Biochemist: What is the target, and where is its site?

Structural biologist: It is an archaeal DUF504 domain-containing protein. The site spans short helical stretches, their connecting loop and a nearby strand.

Biochemist: The target sequence is MAELKGKSVRSVINRVLWDHSMSPEDFKAVYADRFEGSCKEFSLADVERIEGSFIILKSGTLIPLHRIRKIYDAKTGETMISR

The starting minibinder is MSREEIAELAASRIIDAKLEYWRRELGYSEEEVERRRRSYEGRRESIRRQARAARSYEEVVAVLRRFREEAGEAGSLSSLGPVFDELEELAARQ

Predicted structure:
């Protein structure tokens, strides 16, 4: 069994992107939108990469890691991280 | 081998290793493996794009090492480590 890494948003996203047992299309992230007053959601299949403290989506959207509130498996309902 | 060809190989070999692991080790059906292959086309393209952005073979090696670090952080090196070994050596010998 692979050794568990400390749970951070970065490590959870990288696990979903690289772990051979996971498919990014099954996972969603919820982030706070400071200007809309509500949360928004994106699929981890839309993630291009993480650079520094930002998630870069394939659309070009930059989302700061610190705004992520939840990452969950939409197929099973399992929460990977919530804060 | 050209940088472009190495980028194609990286995208192919990394994703194929994930798919083979699912089929062989997790017992996924051919239908389920094919569904995941399709869902990984965006990831394959992302890997290809990042590797093709390198402007020298030295930079290709650096990109591949970054991918290895990310995969290691995710705990995936048991299946992907040999693939990274092969790709990095290939790029470094150009």
């Amino acid at each position: 069994m692979a050794e568990l890494k400390g749970k951070s948003v970065r490590s959870v996203i990288n696990r979903v992107l690289w772990d051979h047992s996971m498919s990014p299309e099954d996972f969603k992230a919820v982030y706070a939108d400071r200007f809309e007053g509500s949360c928004k959601e994106f699929s981890l299949a839309d993630v291009e990469r993480i650079e520094g403290s930002f998630i870069i989506l394939k659309s070009g959207t930059l989302i700061p890691l610190h705004r992520i509130r939840k990452i969950y498996d939409a197929k099973t309902g399992e929460t990977m991280i919530s804060r | 081998m050209s940088r472009e060809e190495i980028a194609e190989l990286a995208a192919s070999r990394i994703i194929d290793a994930k798919l083979e692991y699912w089929r062989r080790e997790l017992g996924y059906s051919e239908e389920e493996v094919e569904r995941r292959r399709r869902s990984y086309e965006g990831r394959r393209e992302s890997i290809r794009r990042q590797a093709r952005a390198a402007r020298s073979y030295e930079e290709v090696v650096a990109v591949l090492r970054r991918f290895r670090e990310e995969a290691g952080e995710a705990g995936s090196l048991s299946s992907l480590g040999p693939v990274f070994d092969e790709l990095e050596e290939l790029a470094a010998r150009q």

Structural biologist: All the structures and outcomes we discuss are computed, not measured.

Biochemist: Before I order Q50K, in binder helix 2, does it hurt binding?

Structural biologist: The starting design, our template, has no reliable pose to show contacts. Yes, predicted binding suffers. The mutant lacks one too, leaving the drop unexplained.

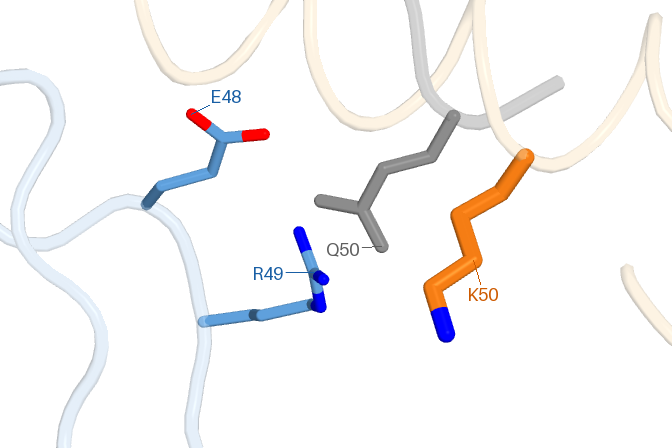
Q50K near target E48 and R49, with the old side chain gray, the new orange and target residues blue. In every panel, a dashed line is a polar contact in that particular model; a bond that most other predictions lack is treated as absent in the text.

Biochemist: Is A74K, in helix 3, a gain-of-binding mutant?

Structural biologist: No, it loses predicted binding. Neither version can be placed reliably, so contacts offer no reason.

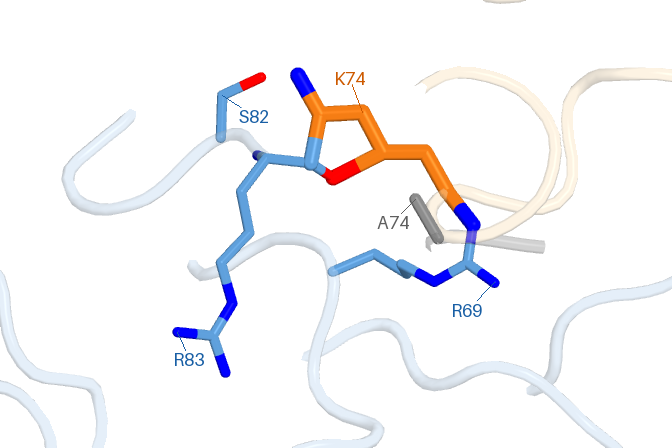
A74K near target R69, S82 and R83, with the old binder overlaid on the new pose.

Biochemist: Which way, if any, does K18M in helix 1 move binding?

Structural biologist: Upward, in the prediction, and it becomes the template. A definite pose emerges, with methionine against target W18 and H20. An uncharged, flexible chain probably suits those rings better than lysine.

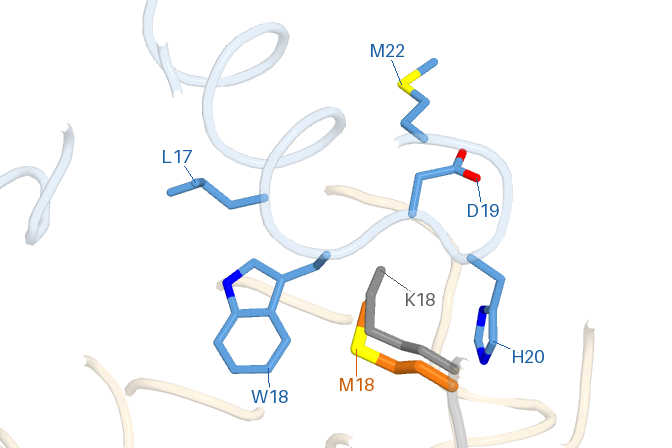
K18M beside target W18 and H20.

Biochemist: Should E70Y+S76T be avoided?

Structural biologist: Binder E70 lies against target N14 and W18, hydrogen-bonding to the latter, while binder loop residue S76 bonds to that tryptophan's backbone. Yes, predicted binding drops sharply, and the pose becomes uncertain. Either swap could be responsible.

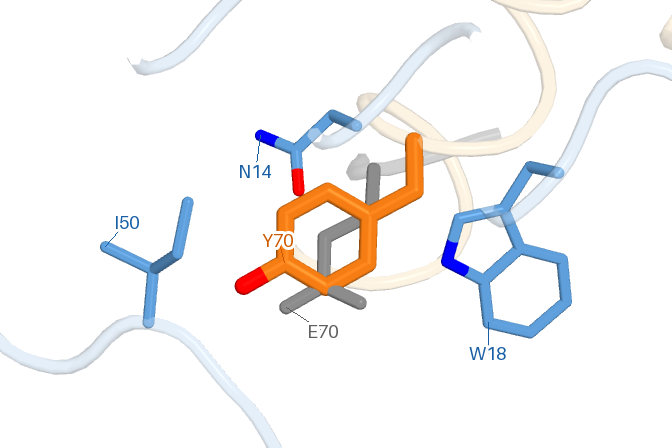
E70Y near target N14 and W18.

Biochemist: Does Y21T+R43I+A71I+L80K hurt binding?

Structural biologist: Binder Y21 and L80 touch target H20, and binder A71 meets target W18. Binder R43, in helix 2, contacts target P24 and L17, bonding to the leucine's backbone. Yes, predicted binding suffers badly. No clear pose remains, perhaps because several supports change together.

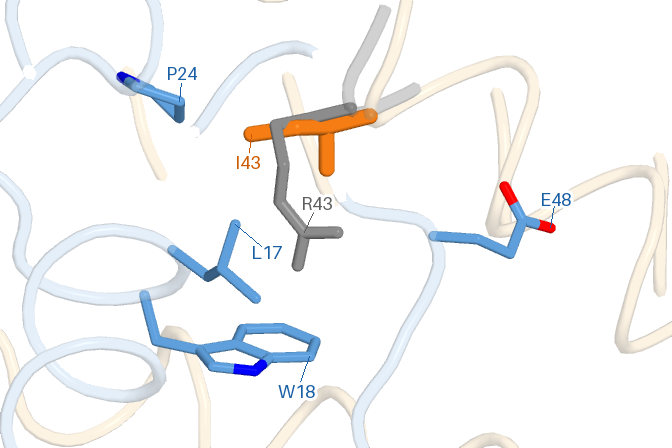
R43I overlaid on the earlier pose, near target L17 and P24.

Biochemist: Does A17Q+E73S count as a gain?

Structural biologist: Binder A17 grazes target H20; binder E73 touches target S11 and hydrogen-bonds to target N14. No, predicted binding is about neutral, so the template stays. Glutamine still grazes, serine loses the bond, and binder L80 gains contact with target W18, possibly compensating.

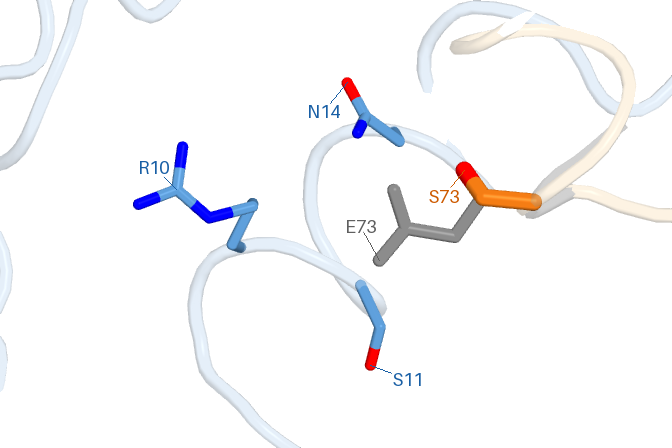
E73S near target R10, S11 and N14.

Biochemist: Where does Y40L+A71L take binding?

Structural biologist: Binder Y40, in helix 2, bonds to the backbone of target H20 and M22 and touches target P24; binder A71 meets target W18. Predicted binding goes downward, without a dependable pose. Leucine lacks tyrosine's hydroxyl and may crowd the alanine's space.

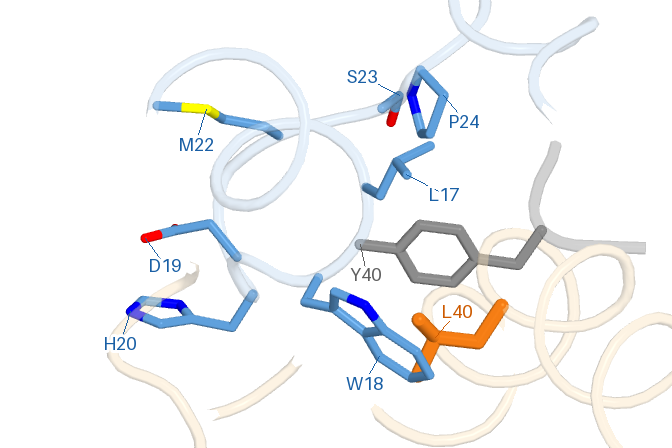
Y40L near target H20, M22 and P24.

Biochemist: Should I avoid R43W+S76M?

Structural biologist: The arginine and serine bond to the target backbone at L17 and W18, respectively. Yes, predicted binding falls steeply and placement becomes unclear, plausibly because the hydrophobic replacements cannot reproduce those bonds.

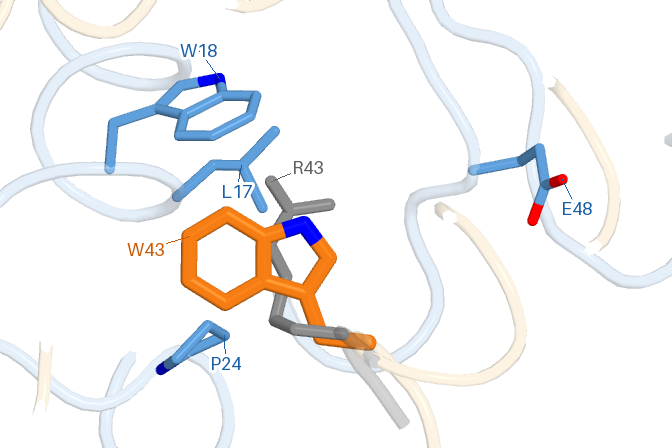
R43W overlaid on the earlier pose, near target L17 and P24.

Biochemist: Before ordering Y21R+W22A, should I expect harm?

Structural biologist: Both helix 1 rings touch target H20; the tryptophan also bonds to its backbone and contacts target S21. No, the pair greatly helps predicted binding and joins the template. Both replacements still touch the histidine, binder L26 joins them, and binder R36 bonds to its backbone, though binder S79 loses its bond. Binder I14 reaches target W18. Shedding bulky rings may let the target loop settle better.

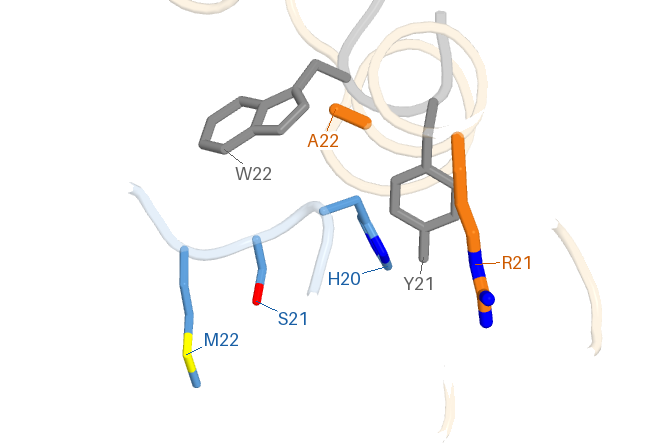
Y21R+W22A beside target H20, S21 and M22.

Biochemist: Is S39R+R43M a gain-of-binding mutant?

Structural biologist: Binder S39 skims target S23 and E25, while binder R43 holds target L17 and P24. No, it loses much predicted binding and has no settled pose. Methionine cannot donate arginine's hydrogen bond, though either swap may contribute.

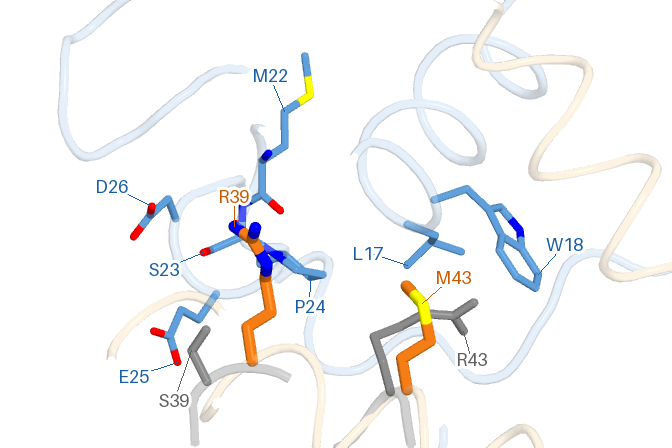
S39R+R43M overlaid on the earlier pose, near target L17, S23, P24 and E25.

Biochemist: In what direction does R21F+E70A move binding?

Structural biologist: Binder R21 rests on target H20, and binder E70 on target N14 and W18. Steeply downward, by prediction. Both replacements keep those neighbors, but the hydrogen bond to the tryptophan disappears. Binder S76 and S79 gain bonds to target H20 as binder A22 loses contact. Packing alone seems insufficient at one or both swapped positions.

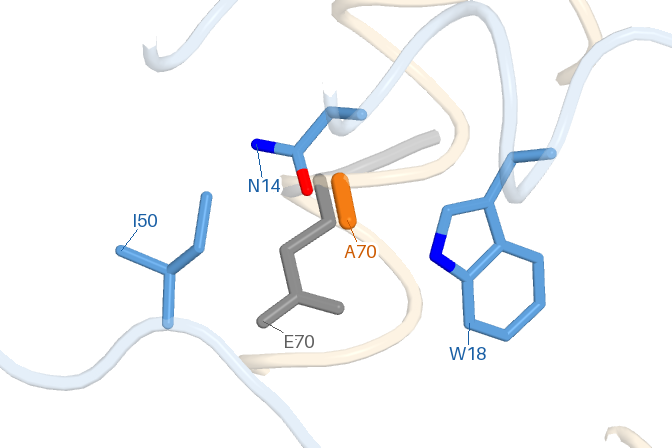
E70A near target N14 and W18.

Biochemist: Is G42E+A71I one to avoid?

Structural biologist: Binder G42 just reaches target K58, and binder A71 sits against target W18. Yes, predicted binding drops heavily, with no trustworthy pose. Crowding would fit every enlargement of that alanine, but none comes alone.

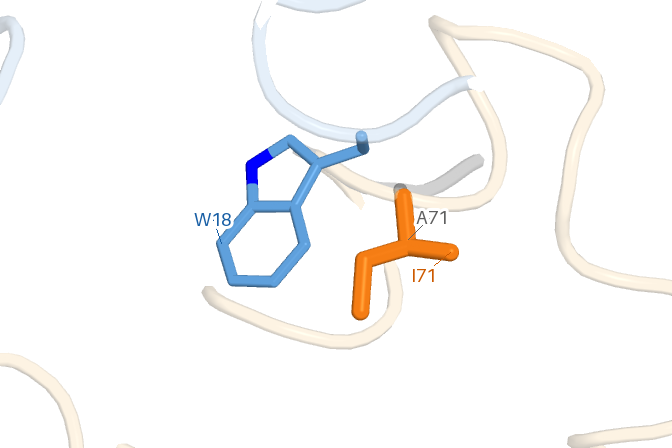
A71I beside target W18.

Biochemist: Would R43N+R66Q+L80F+F84M hurt?

Structural biologist: Binder R43 bonds to target L17, and binder R66 sits near the similarly charged target R49. In helix 4, binder F84 touches target W18, which binder L80 brushes. Yes, predicted binding suffers severely and the pose is unresolved. Asparagine's shorter reach may outweigh any relief from repulsion, but the swaps are inseparable.

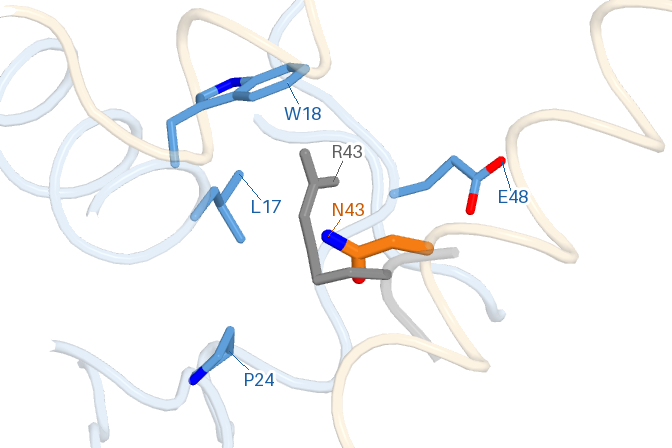
R43N overlaid on the earlier pose, near target L17 and P24.

Biochemist: Should E25D+V33I+V60L+S76T be considered a gain?

Structural biologist: Binder E25 grazes target H20, binder V33 and V60 make no steady target contact, and binder S76 bonds to target W18's backbone. Yes, it gains predicted binding, and all four swaps enter the template. Aspartate touches and hydrogen-bonds to target H20, while threonine trades the backbone bond for contact with target D19. Binder L80 gains packing on target W18, and binder A22 eases off the histidine. The shorter acid may fit better, although its contribution is not isolated.

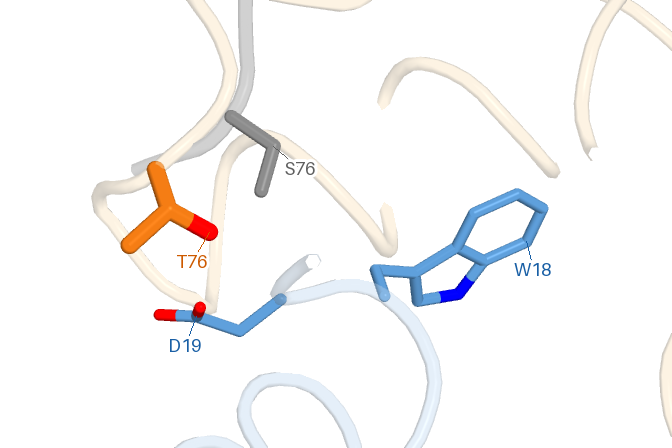
S76T beside target W18 and D19.

Biochemist: Which way does D25E+R49Q send binding?

Structural biologist: Binder D25 bonds to target H20, and binder R49 forms a salt bridge with target E48. Far downward, in the prediction. Both links vanish, as do binder Q50's bond to target E48 and binder R43's contact with target P24. Acid length, charge pairing or both probably matter.

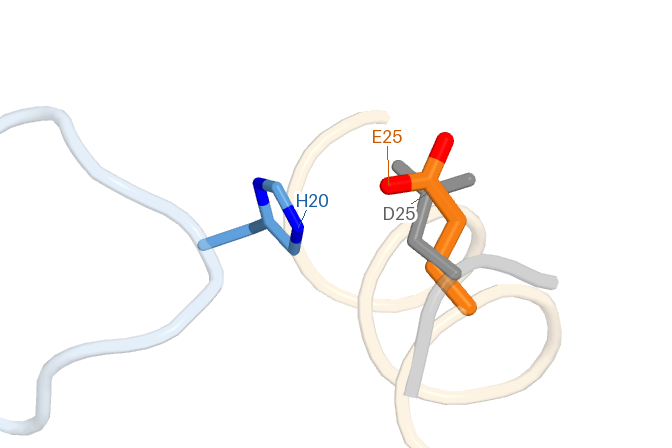
D25E beside target H20.

Biochemist: Should A22I+R36G+R66Y+E73D be avoided?

Structural biologist: Binder A22 brushes target H20, whose backbone bonds to binder R36. Binder R66 neighbors target R49, and binder E73 engages target R10 and N14. Yes, predicted binding plunges, leaving no convincing pose. Among other possibilities, glycine removes a bonding side chain and may loosen helix 2.

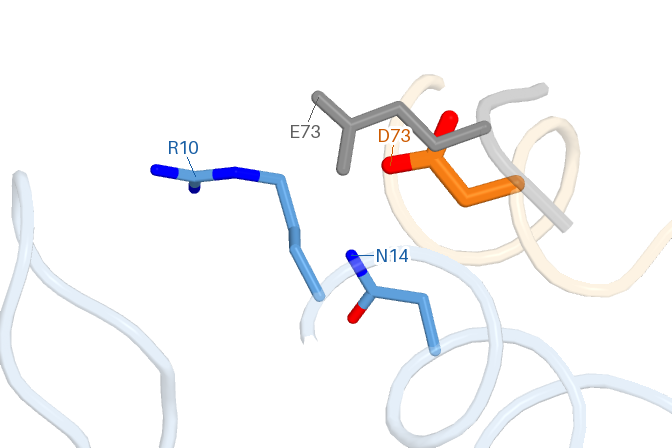
E73D overlaid on the earlier pose, near target R10 and N14.

Biochemist: Before R21Y goes on my order sheet, does it hurt?

Structural biologist: Binder R21 lies against target H20. Yes, predicted binding suffers. Tyrosine keeps that contact, and binder A74, T76 and S79 gain others, but binder D25 loses its bond to the histidine. Arginine may help position that aspartate, one helical turn away.

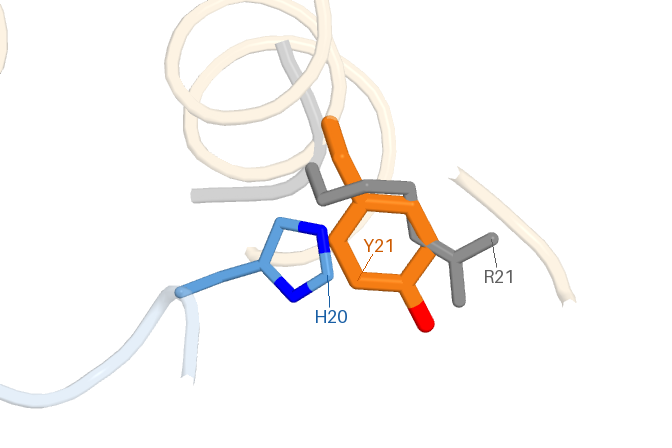
R21Y beside target H20.

Biochemist: Is Y40W+A74Q a gain?

Structural biologist: Binder Y40 bonds to the backbone of target D19, H20 and M22 and touches target P24; binder A74 meets target R15. No, predicted binding falls greatly. Tryptophan touches target H20 but keeps only the bond to target M22. Glutamine adds a backbone bond to target S11, while contacts elsewhere shift. Tyrosine's hydroxyl probably fits this loop better, though either swap could contribute.

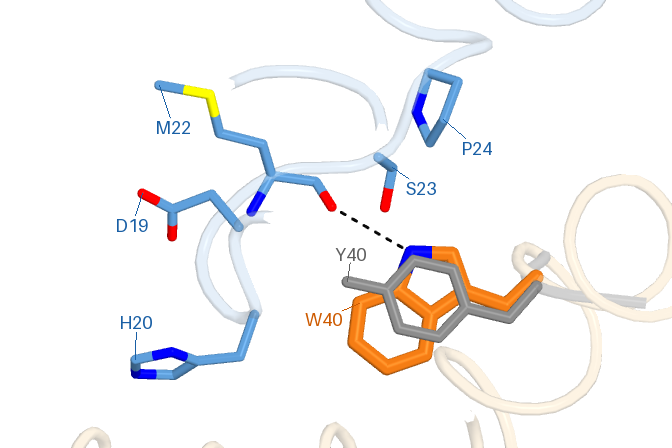
Y40W near target D19, H20, M22 and P24.

Biochemist: Which design is best overall?

Structural biologist: The template carrying K18M+Y21R+W22A+E25D+V33I+V60L+S76T, with a confidently modelled interface and far better predicted binding than the start: MSREEIAELAASRIIDAMLERARRDLGYSEEEIERRRRSYEGRRESIRRQARAARSYEELVAVLRRFREEAGEAGTLSSLGPVFDELEELAARQ

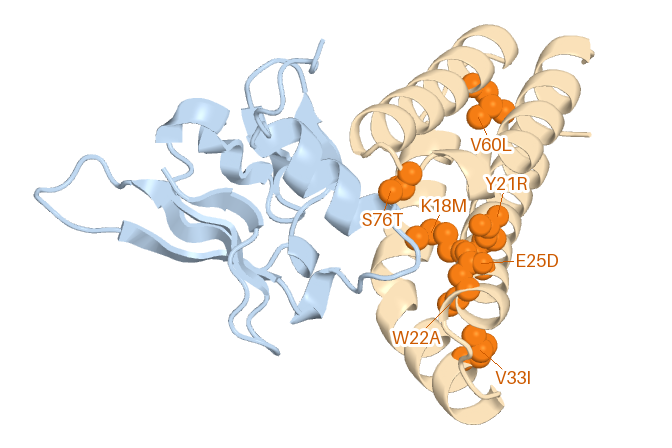
The final complex, with the target pale blue, the binder pale orange and changed side chains as orange spheres.

Biochemist: So what does this target want?

Structural biologist: The predictions favor surrounding target W18 and H20. On the binder, that means methionine at 18 against both rings and arginine over tyrosine at 21, each supported by a single swap.

Combined swaps suggest more tentatively that the binder needs small side chains at 22 and 71, a short acid at 25, and glutamate at 70 to bond with target W18. They also favor binder R36, Y40 and R43 for bonding to the target backbone, and binder R49 opposite target E48. The predictions discourage enlarging binder A71, putting a ring at binder position 21, or trading those backbone-bonding side chains for hydrophobic bulk.